# Tuning a nanobody against a DUF1508 protein

The target was a DUF1508 domain-containing protein from Alphaproteobacteria. Its binding site combined one face of a helix with neighbouring strands and loops.

Target sequence: MDKLYYERRDYSVVVKNRAPPPKAWRWEIYRAGNANPIKQSPIYFDTTAAARRAGKDALKMLLNKLFA

Starting nanobody: QVQLVESGGGLVQAGASLRLSCAASGSISDDFTSAFGWYRQAPGKQRELVAAIATFYGYTNYADSVKGRFTISRDRAKNMVYLQMNSLKPEDTAVYYCNFLSYRGPTKYSSWGQGTQVTVSS

In silico complex, binder last:
Amino acid sequence: MDKLYYERRDYSVVVKNRAPPPKAWRWEIYRAGNANPIKQSPIYFDTTAAARRAGKDALKMLLNKLFA
Amino acid sequence: QVQLVESGGGLVQAGASLRLSCAASGSISDDFTSAFGWYRQAPGKQRELVAAIATFYGYTNYADSVKGRFTISRDRAKNMVYLQMNSLKPEDTAVYYCNFLSYRGPTKYSSWGQGTQVTVSS
């Protein structure tokens, strides 16, 4: 049975290795129950830390649009 | 639908500078899943990414071969994207394309300009 409502905690940022070095990392945002990301970075990053920082910013914006 | 028109290409000597411009129009969204990019293609070679800039956060990405020489920038108010190319080399000779990409879920959507020729003579 599909979930009718989502909450802030249903959304998460994951950093993925989706390209060869040196710009290997991108952020992806997943919604609970989805196998594919619902949002993803348009550019790649040199480090997981840089990707994670950008992804946390993106998640904050998404949650504000959805639940604010 | 996004339309992109490049300009600023030309013939220059090695060591010179050029600034490419890309005028963007149409349904451009400044969201966190979109980016502008410059790509180039030399004869007989595959199109390669030169530089990209994320539209919302301004994060940039450069090919190693142009780092320190090229700078991508954006004038958000005018919907212009620029590529400042310094210390040009003959190997930079190519057709340069402006690109706008966006994601909807895992699906990537791209729009391309017609390109502008850059030729660097030795």

All structures and binding outcomes here were computed, and none was measured. Residues are numbered sequentially along each chain, without an antibody numbering scheme. Each variant added mutations to the current lead, meaning the best nanobody so far.

## 1. D30Y

Per the model, D30Y moved binding upward, and this variant became the current lead. Neither aspartate nor tyrosine at this CDR1 position made steady contact with the target. Elsewhere, binder K67 gained a salt bridge to target D46 and binder A54 lost contact with target I43, so any benefit was probably indirect.

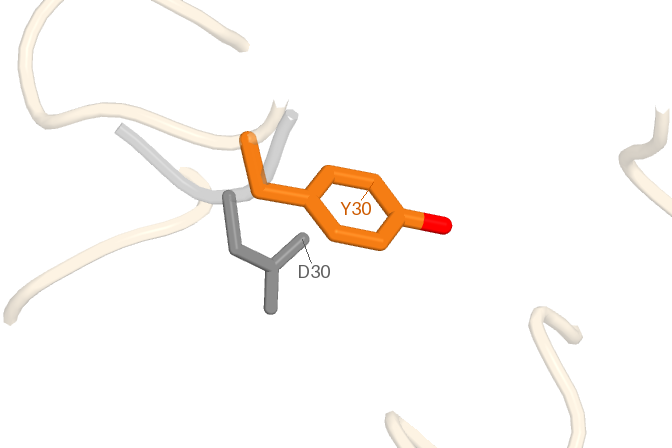
D30Y, with the old side chain gray and the new orange; target residues, blue in other close-ups, are too distant to draw. In every panel, a dashed line is a polar contact in that particular model; the discussion ignores those that don't recur across predictions.

## 2. N61K and P106G

Judged against the current lead, the predicted hold with N61K and P106G was far looser. In CDR2, N61 had touched target K23 and hydrogen-bonded to the backbone of target Y44, while CDR3's P106 only grazed target Q40. No reliable complex emerged. Repulsion between lysines was plausible, but neither mutation was isolated.

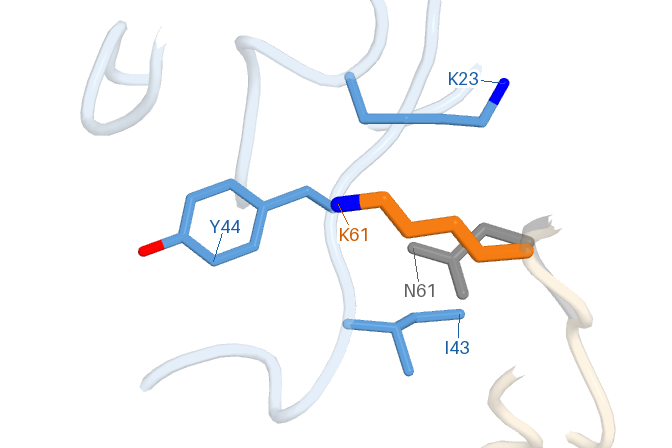
N61K overlaid on the earlier pose, beside target K23, I43 and Y44.

## 3. T33I and Y59N

With T33I and Y59N, modelled affinity was far lower. Binder T33 had rested against target K39, while CDR2's Y59 lay against target F45 and A54 and hydrogen-bonded to target D57. Asparagine probably lacked that reach, though the pose was uncertain and either mutation could have contributed.

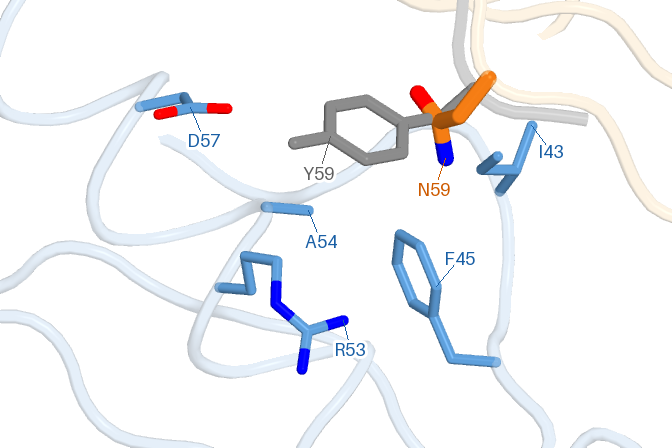
Y59N overlaid on the earlier pose, near target F45, A54 and D57.

## 4. Y59K

Swapping in Y59K left a much weaker predicted binder, with no dependable pose. Lysine could in principle have paired with target D57, but a flexible, charged chain was probably a poor substitute for a ring against target F45 and A54.

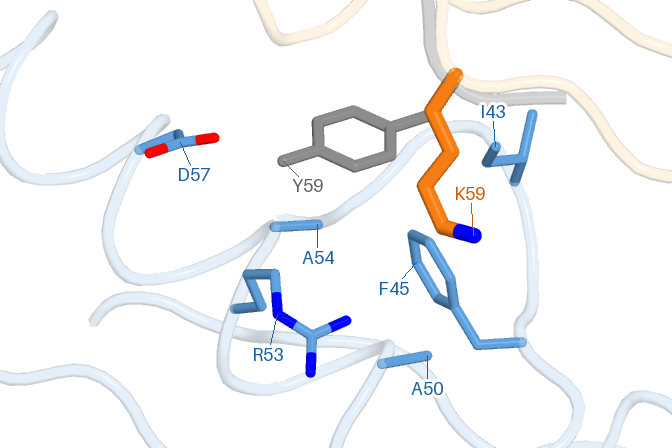
Y59K overlaid on the earlier pose, near target F45, R53 and D57.

## 5. G105S

G105S sharply diminished predicted affinity. In CDR3, G105 had hydrogen-bonded through its backbone to target Q40. The variant could not be placed reliably, perhaps because the loop relied on glycine's small size or backbone freedom.

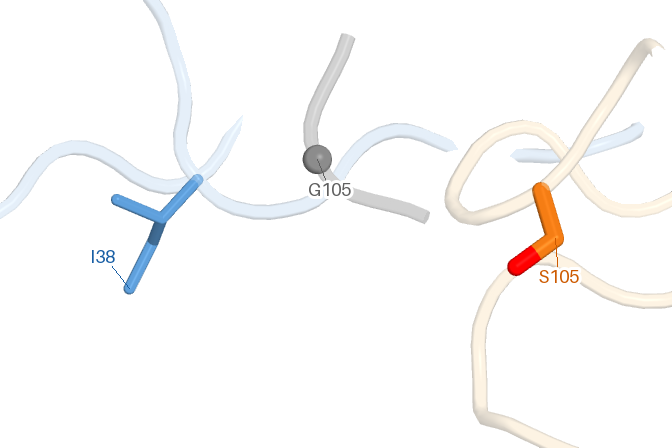
G105S overlaid on the earlier pose, beside target I38.

## 6. Y59G and P106R

After Y59G and P106R, modelled binding moved steeply downward. Glycine removed both the ring that met target F45 and the hydroxyl that bonded to target D57. That probably mattered more than replacing the binder's peripheral proline, but no trustworthy pose emerged to clarify it.

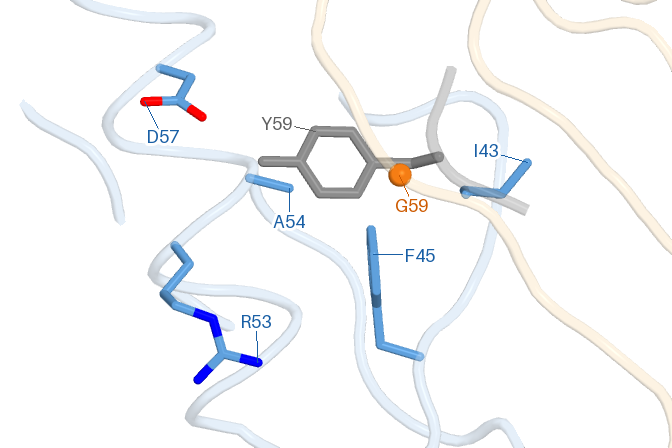
Y59G near target F45, A54 and D57.

## 7. G105K

The G105K variant's predicted hold was far looser than the current lead's. Like serine, lysine gave no convincing complex, suggesting that a side chain here disturbed the backbone's approach to target Q40.

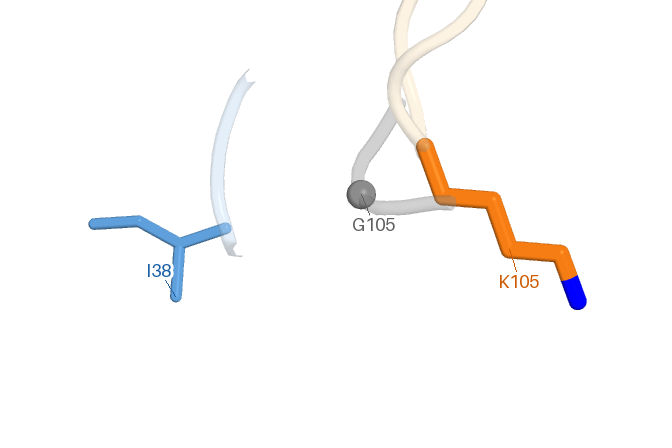
G105K overlaid on the earlier pose, beside target I38.

## 8. Y57D

Computed affinity was lower with Y57D. CDR2's Y57 had covered D57, A58 and M61 on the target helix and hydrogen-bonded to its backbone. Aspartate merely brushed target A54, and binder Y59 shifted, losing its hydrogen bond. Lost packing and a negative charge near target D57 were both plausible causes.

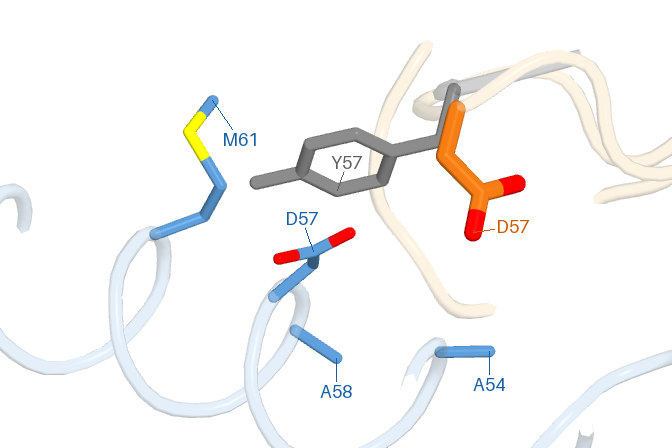
Y57D beside target A54, D57, A58 and M61.

## 9. F32H

Introducing F32H made a much weaker binder in the model. CDR1's F32 had nestled among target W27, K39, A58, M61 and L62. Histidine was probably too polar for this largely hydrophobic patch, although the variant's placement was unresolved.

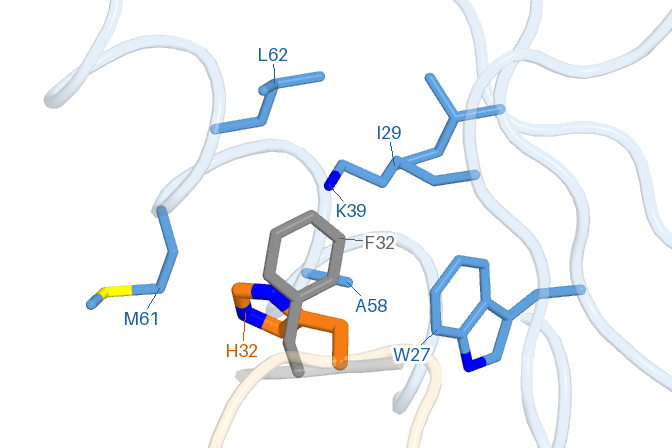
F32H among target W27, K39, A58, M61 and L62.

## 10. F32M and Y57F

Together, F32M and Y57F greatly enhanced predicted affinity, and both were carried forward. Binder M32 retained target W27, A58, M61 and L62 but lost K39. Binder F57 kept the tyrosine's helix packing without its hydrogen bond.

Flexible methionine may have fitted the patch more comfortably, or dropping the hydroxyl may have made the ring easier to bury. No new contact explained the gain, and neither mutation could be credited alone.

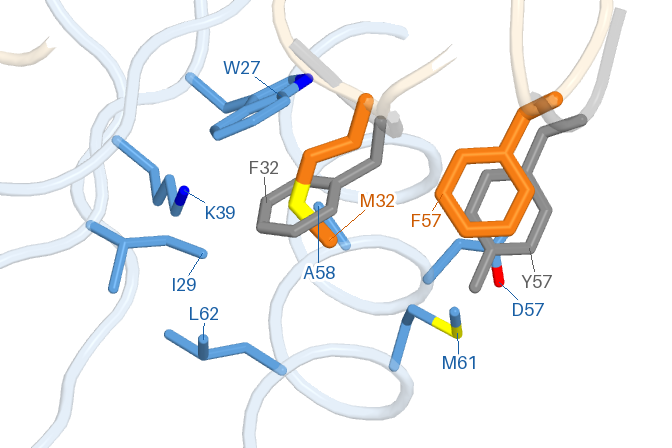
F32M and Y57F with target W27, D57, A58, M61 and L62.

## 11. G105P

Per the model, G105P moved binding downward from the new lead. Proline touched target I38 and K39, and CDR2 gained contacts too, but the backbone bond to target Q40 vanished. Proline has no amide hydrogen to donate and, like serine and lysine, lacks glycine's freedom, which may have outweighed the added contacts.

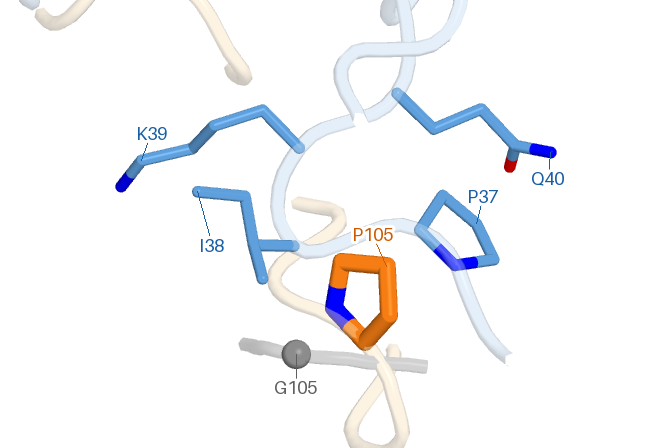
G105P beside target P37, I38, K39 and Q40.

## 12. F56A and N61L

With F56A and N61L, the modelled hold was far looser. Binder F56 had leaned on target M61, and leucine could not reproduce binder N61's side-chain hydrogen bond to the target Y44 backbone. With no credible pose, this variant alone could not separate the two effects.

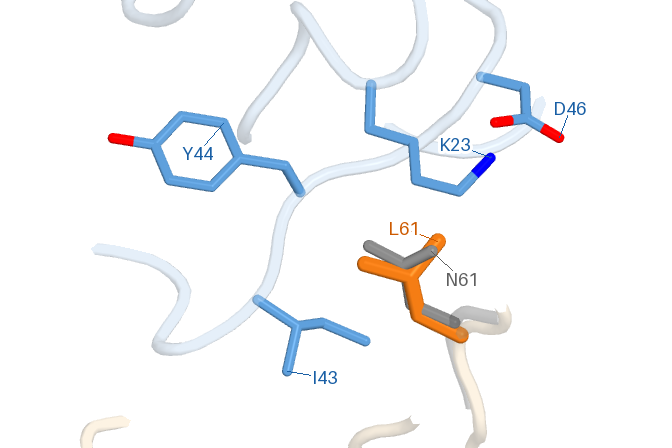
N61L overlaid on the earlier pose, near target K23, Y44 and D46.

## 13. T33S

The T33S variant's expected affinity was about the same, so the current lead stayed. Serine traded threonine's packing against target K39 for a hydrogen bond to the target Q40 backbone, while binder M32 picked up the K39 contact. These changes apparently balanced out.

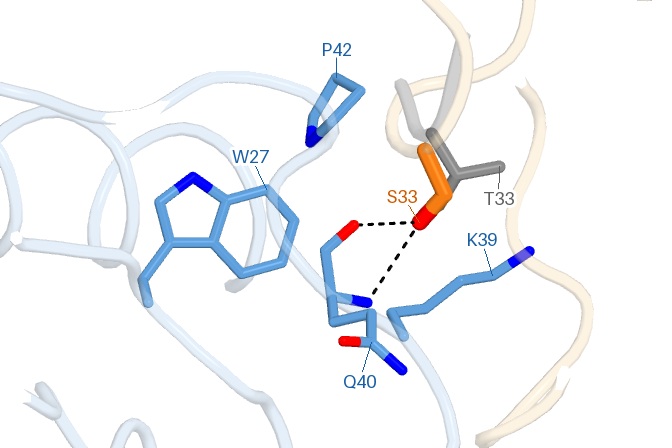
T33S near target W27, K39, Q40 and P42.

## 14. A35S

Swapping in A35S left a roughly equal predicted binder, and the mutation was not kept. Serine preserved this CDR1 position's contact with target P42 and added a hydrogen bond to its backbone. That bond may only have repaid the cost of taking a hydroxyl out of water.

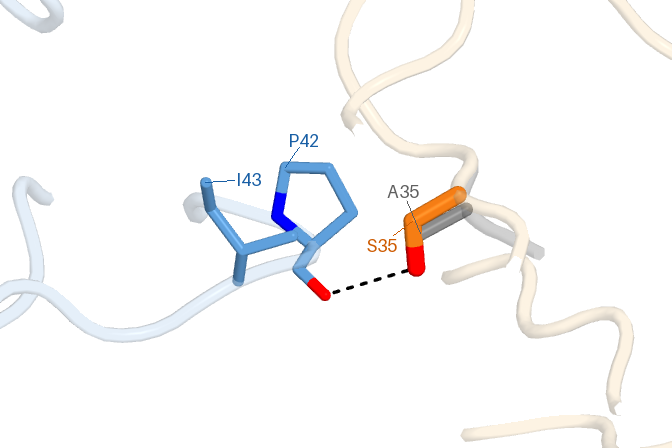
A35S beside target P42 and I43.

## 15. A35I and N61L

A35I with N61L greatly diminished computed affinity. The pose was unresolved, but isoleucine may have crowded target P42, and leucine again removed the group that bonded to target Y44. Suspicion fell on N61L, although it was never tested alone.

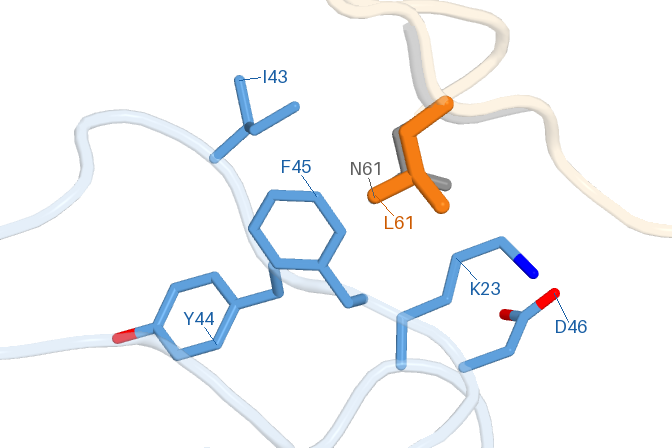
N61L overlaid on the earlier pose, near target K23, Y44 and F45.

## 16. Y59R

Modelled binding dropped steeply after Y59R. Arginine, like lysine, yielded no reliable complex despite nearby target D57. Target F45 and A54 seemed to prefer an aromatic partner, and target R53 may have opposed another positive charge.

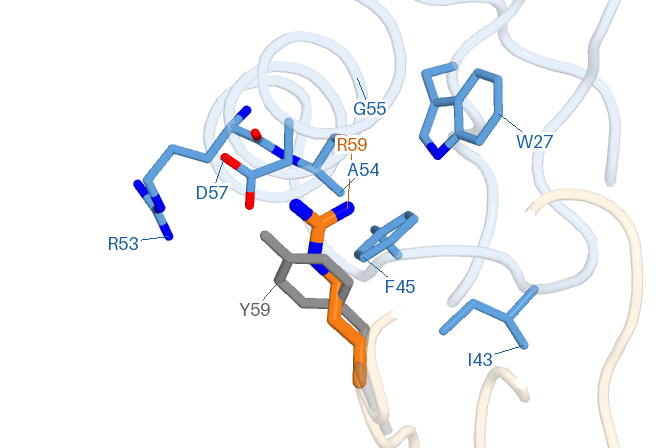
Y59R overlaid on the earlier pose, near target F45, R53, A54 and D57.

## 17. L101N and P106T

With L101N and P106T, the predicted hold was about as firm as before, and neither was kept. In CDR3, asparagine gave up most of leucine's contact with target P42, while threonine reached target N36 and P37. Either the effects cancelled or both were minor.

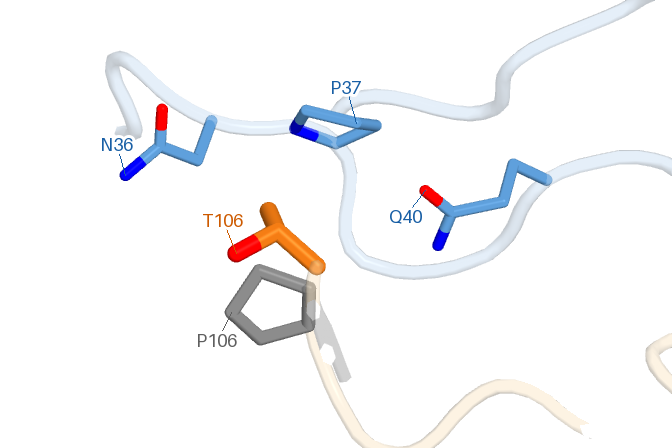
P106T beside target N36, P37 and Q40.

## 18. F56A and L101G

Predicted affinity was higher with F56A and L101G, and this variant became the current lead. Binder A56 still touched target M61, while binder G101 lost target P42. Binder M32 regained target K39, and binder F57 lost target A58.

These contacts did not readily explain the gain. They came with a tolerated F56A, however, pointing further toward N61L as the problem in variant 12.

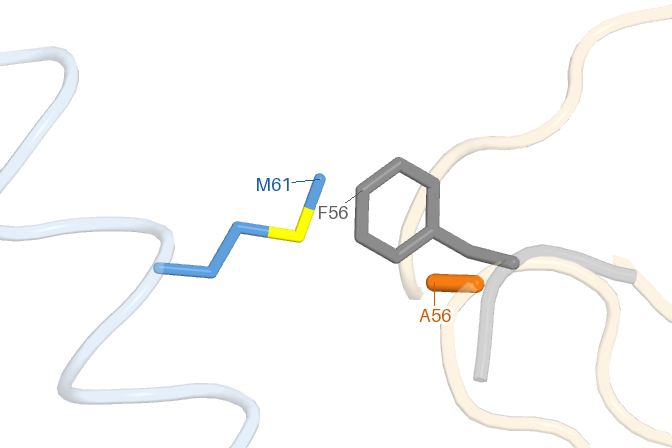
F56A beside target M61.

## 19. Y59N and P106H

Introducing Y59N and P106H left a weaker predicted binder. Asparagine still touched target F45 but lost target A54 and the hydrogen bond to target D57. Histidine reached target N36, which apparently did not compensate, though the two effects were not separated.

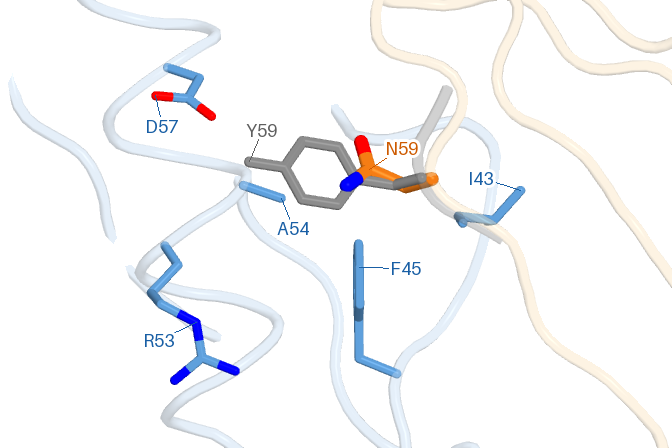
Y59N near target F45, A54 and D57.

## What the predictions favored

Variant 18 was the overall best, carrying D30Y, F32M, F56A, Y57F and L101G. Its predicted binding was far better than the starting nanobody's, with moderate confidence in the modelled interface.

Final nanobody: QVQLVESGGGLVQAGASLRLSCAASGSISYDMTSAFGWYRQAPGKQRELVAAIATAFGYTNYADSVKGRFTISRDRAKNMVYLQMNSLKPEDTAVYYCNFGSYRGPTKYSSWGQGTQVTVSS

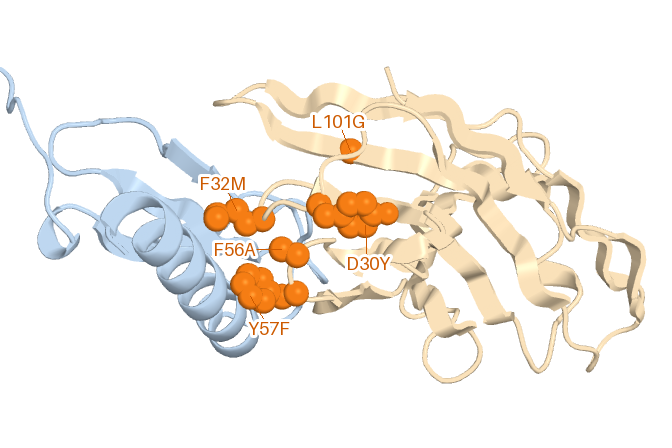
The final complex, with the target pale blue, the binder pale orange and mutated side chains as orange spheres.

The predictions favored nonpolar side chains against the target's helix and W27, best supplied by binder M32 and F57 together. They also favored binder Y59 for its ring and hydrogen bond, binder G105 for its backbone bond to target Q40 and, on evidence from paired mutations only, binder N61 for its bond to target Y44.

Binder positions 56 and 101 did not need bulk, and 33 and 35 each accepted serine. The changes to avoid in the binder were histidine at 32, aspartate at 57, probably lysine or leucine at 61, and every replacement tried for Y59 or G105.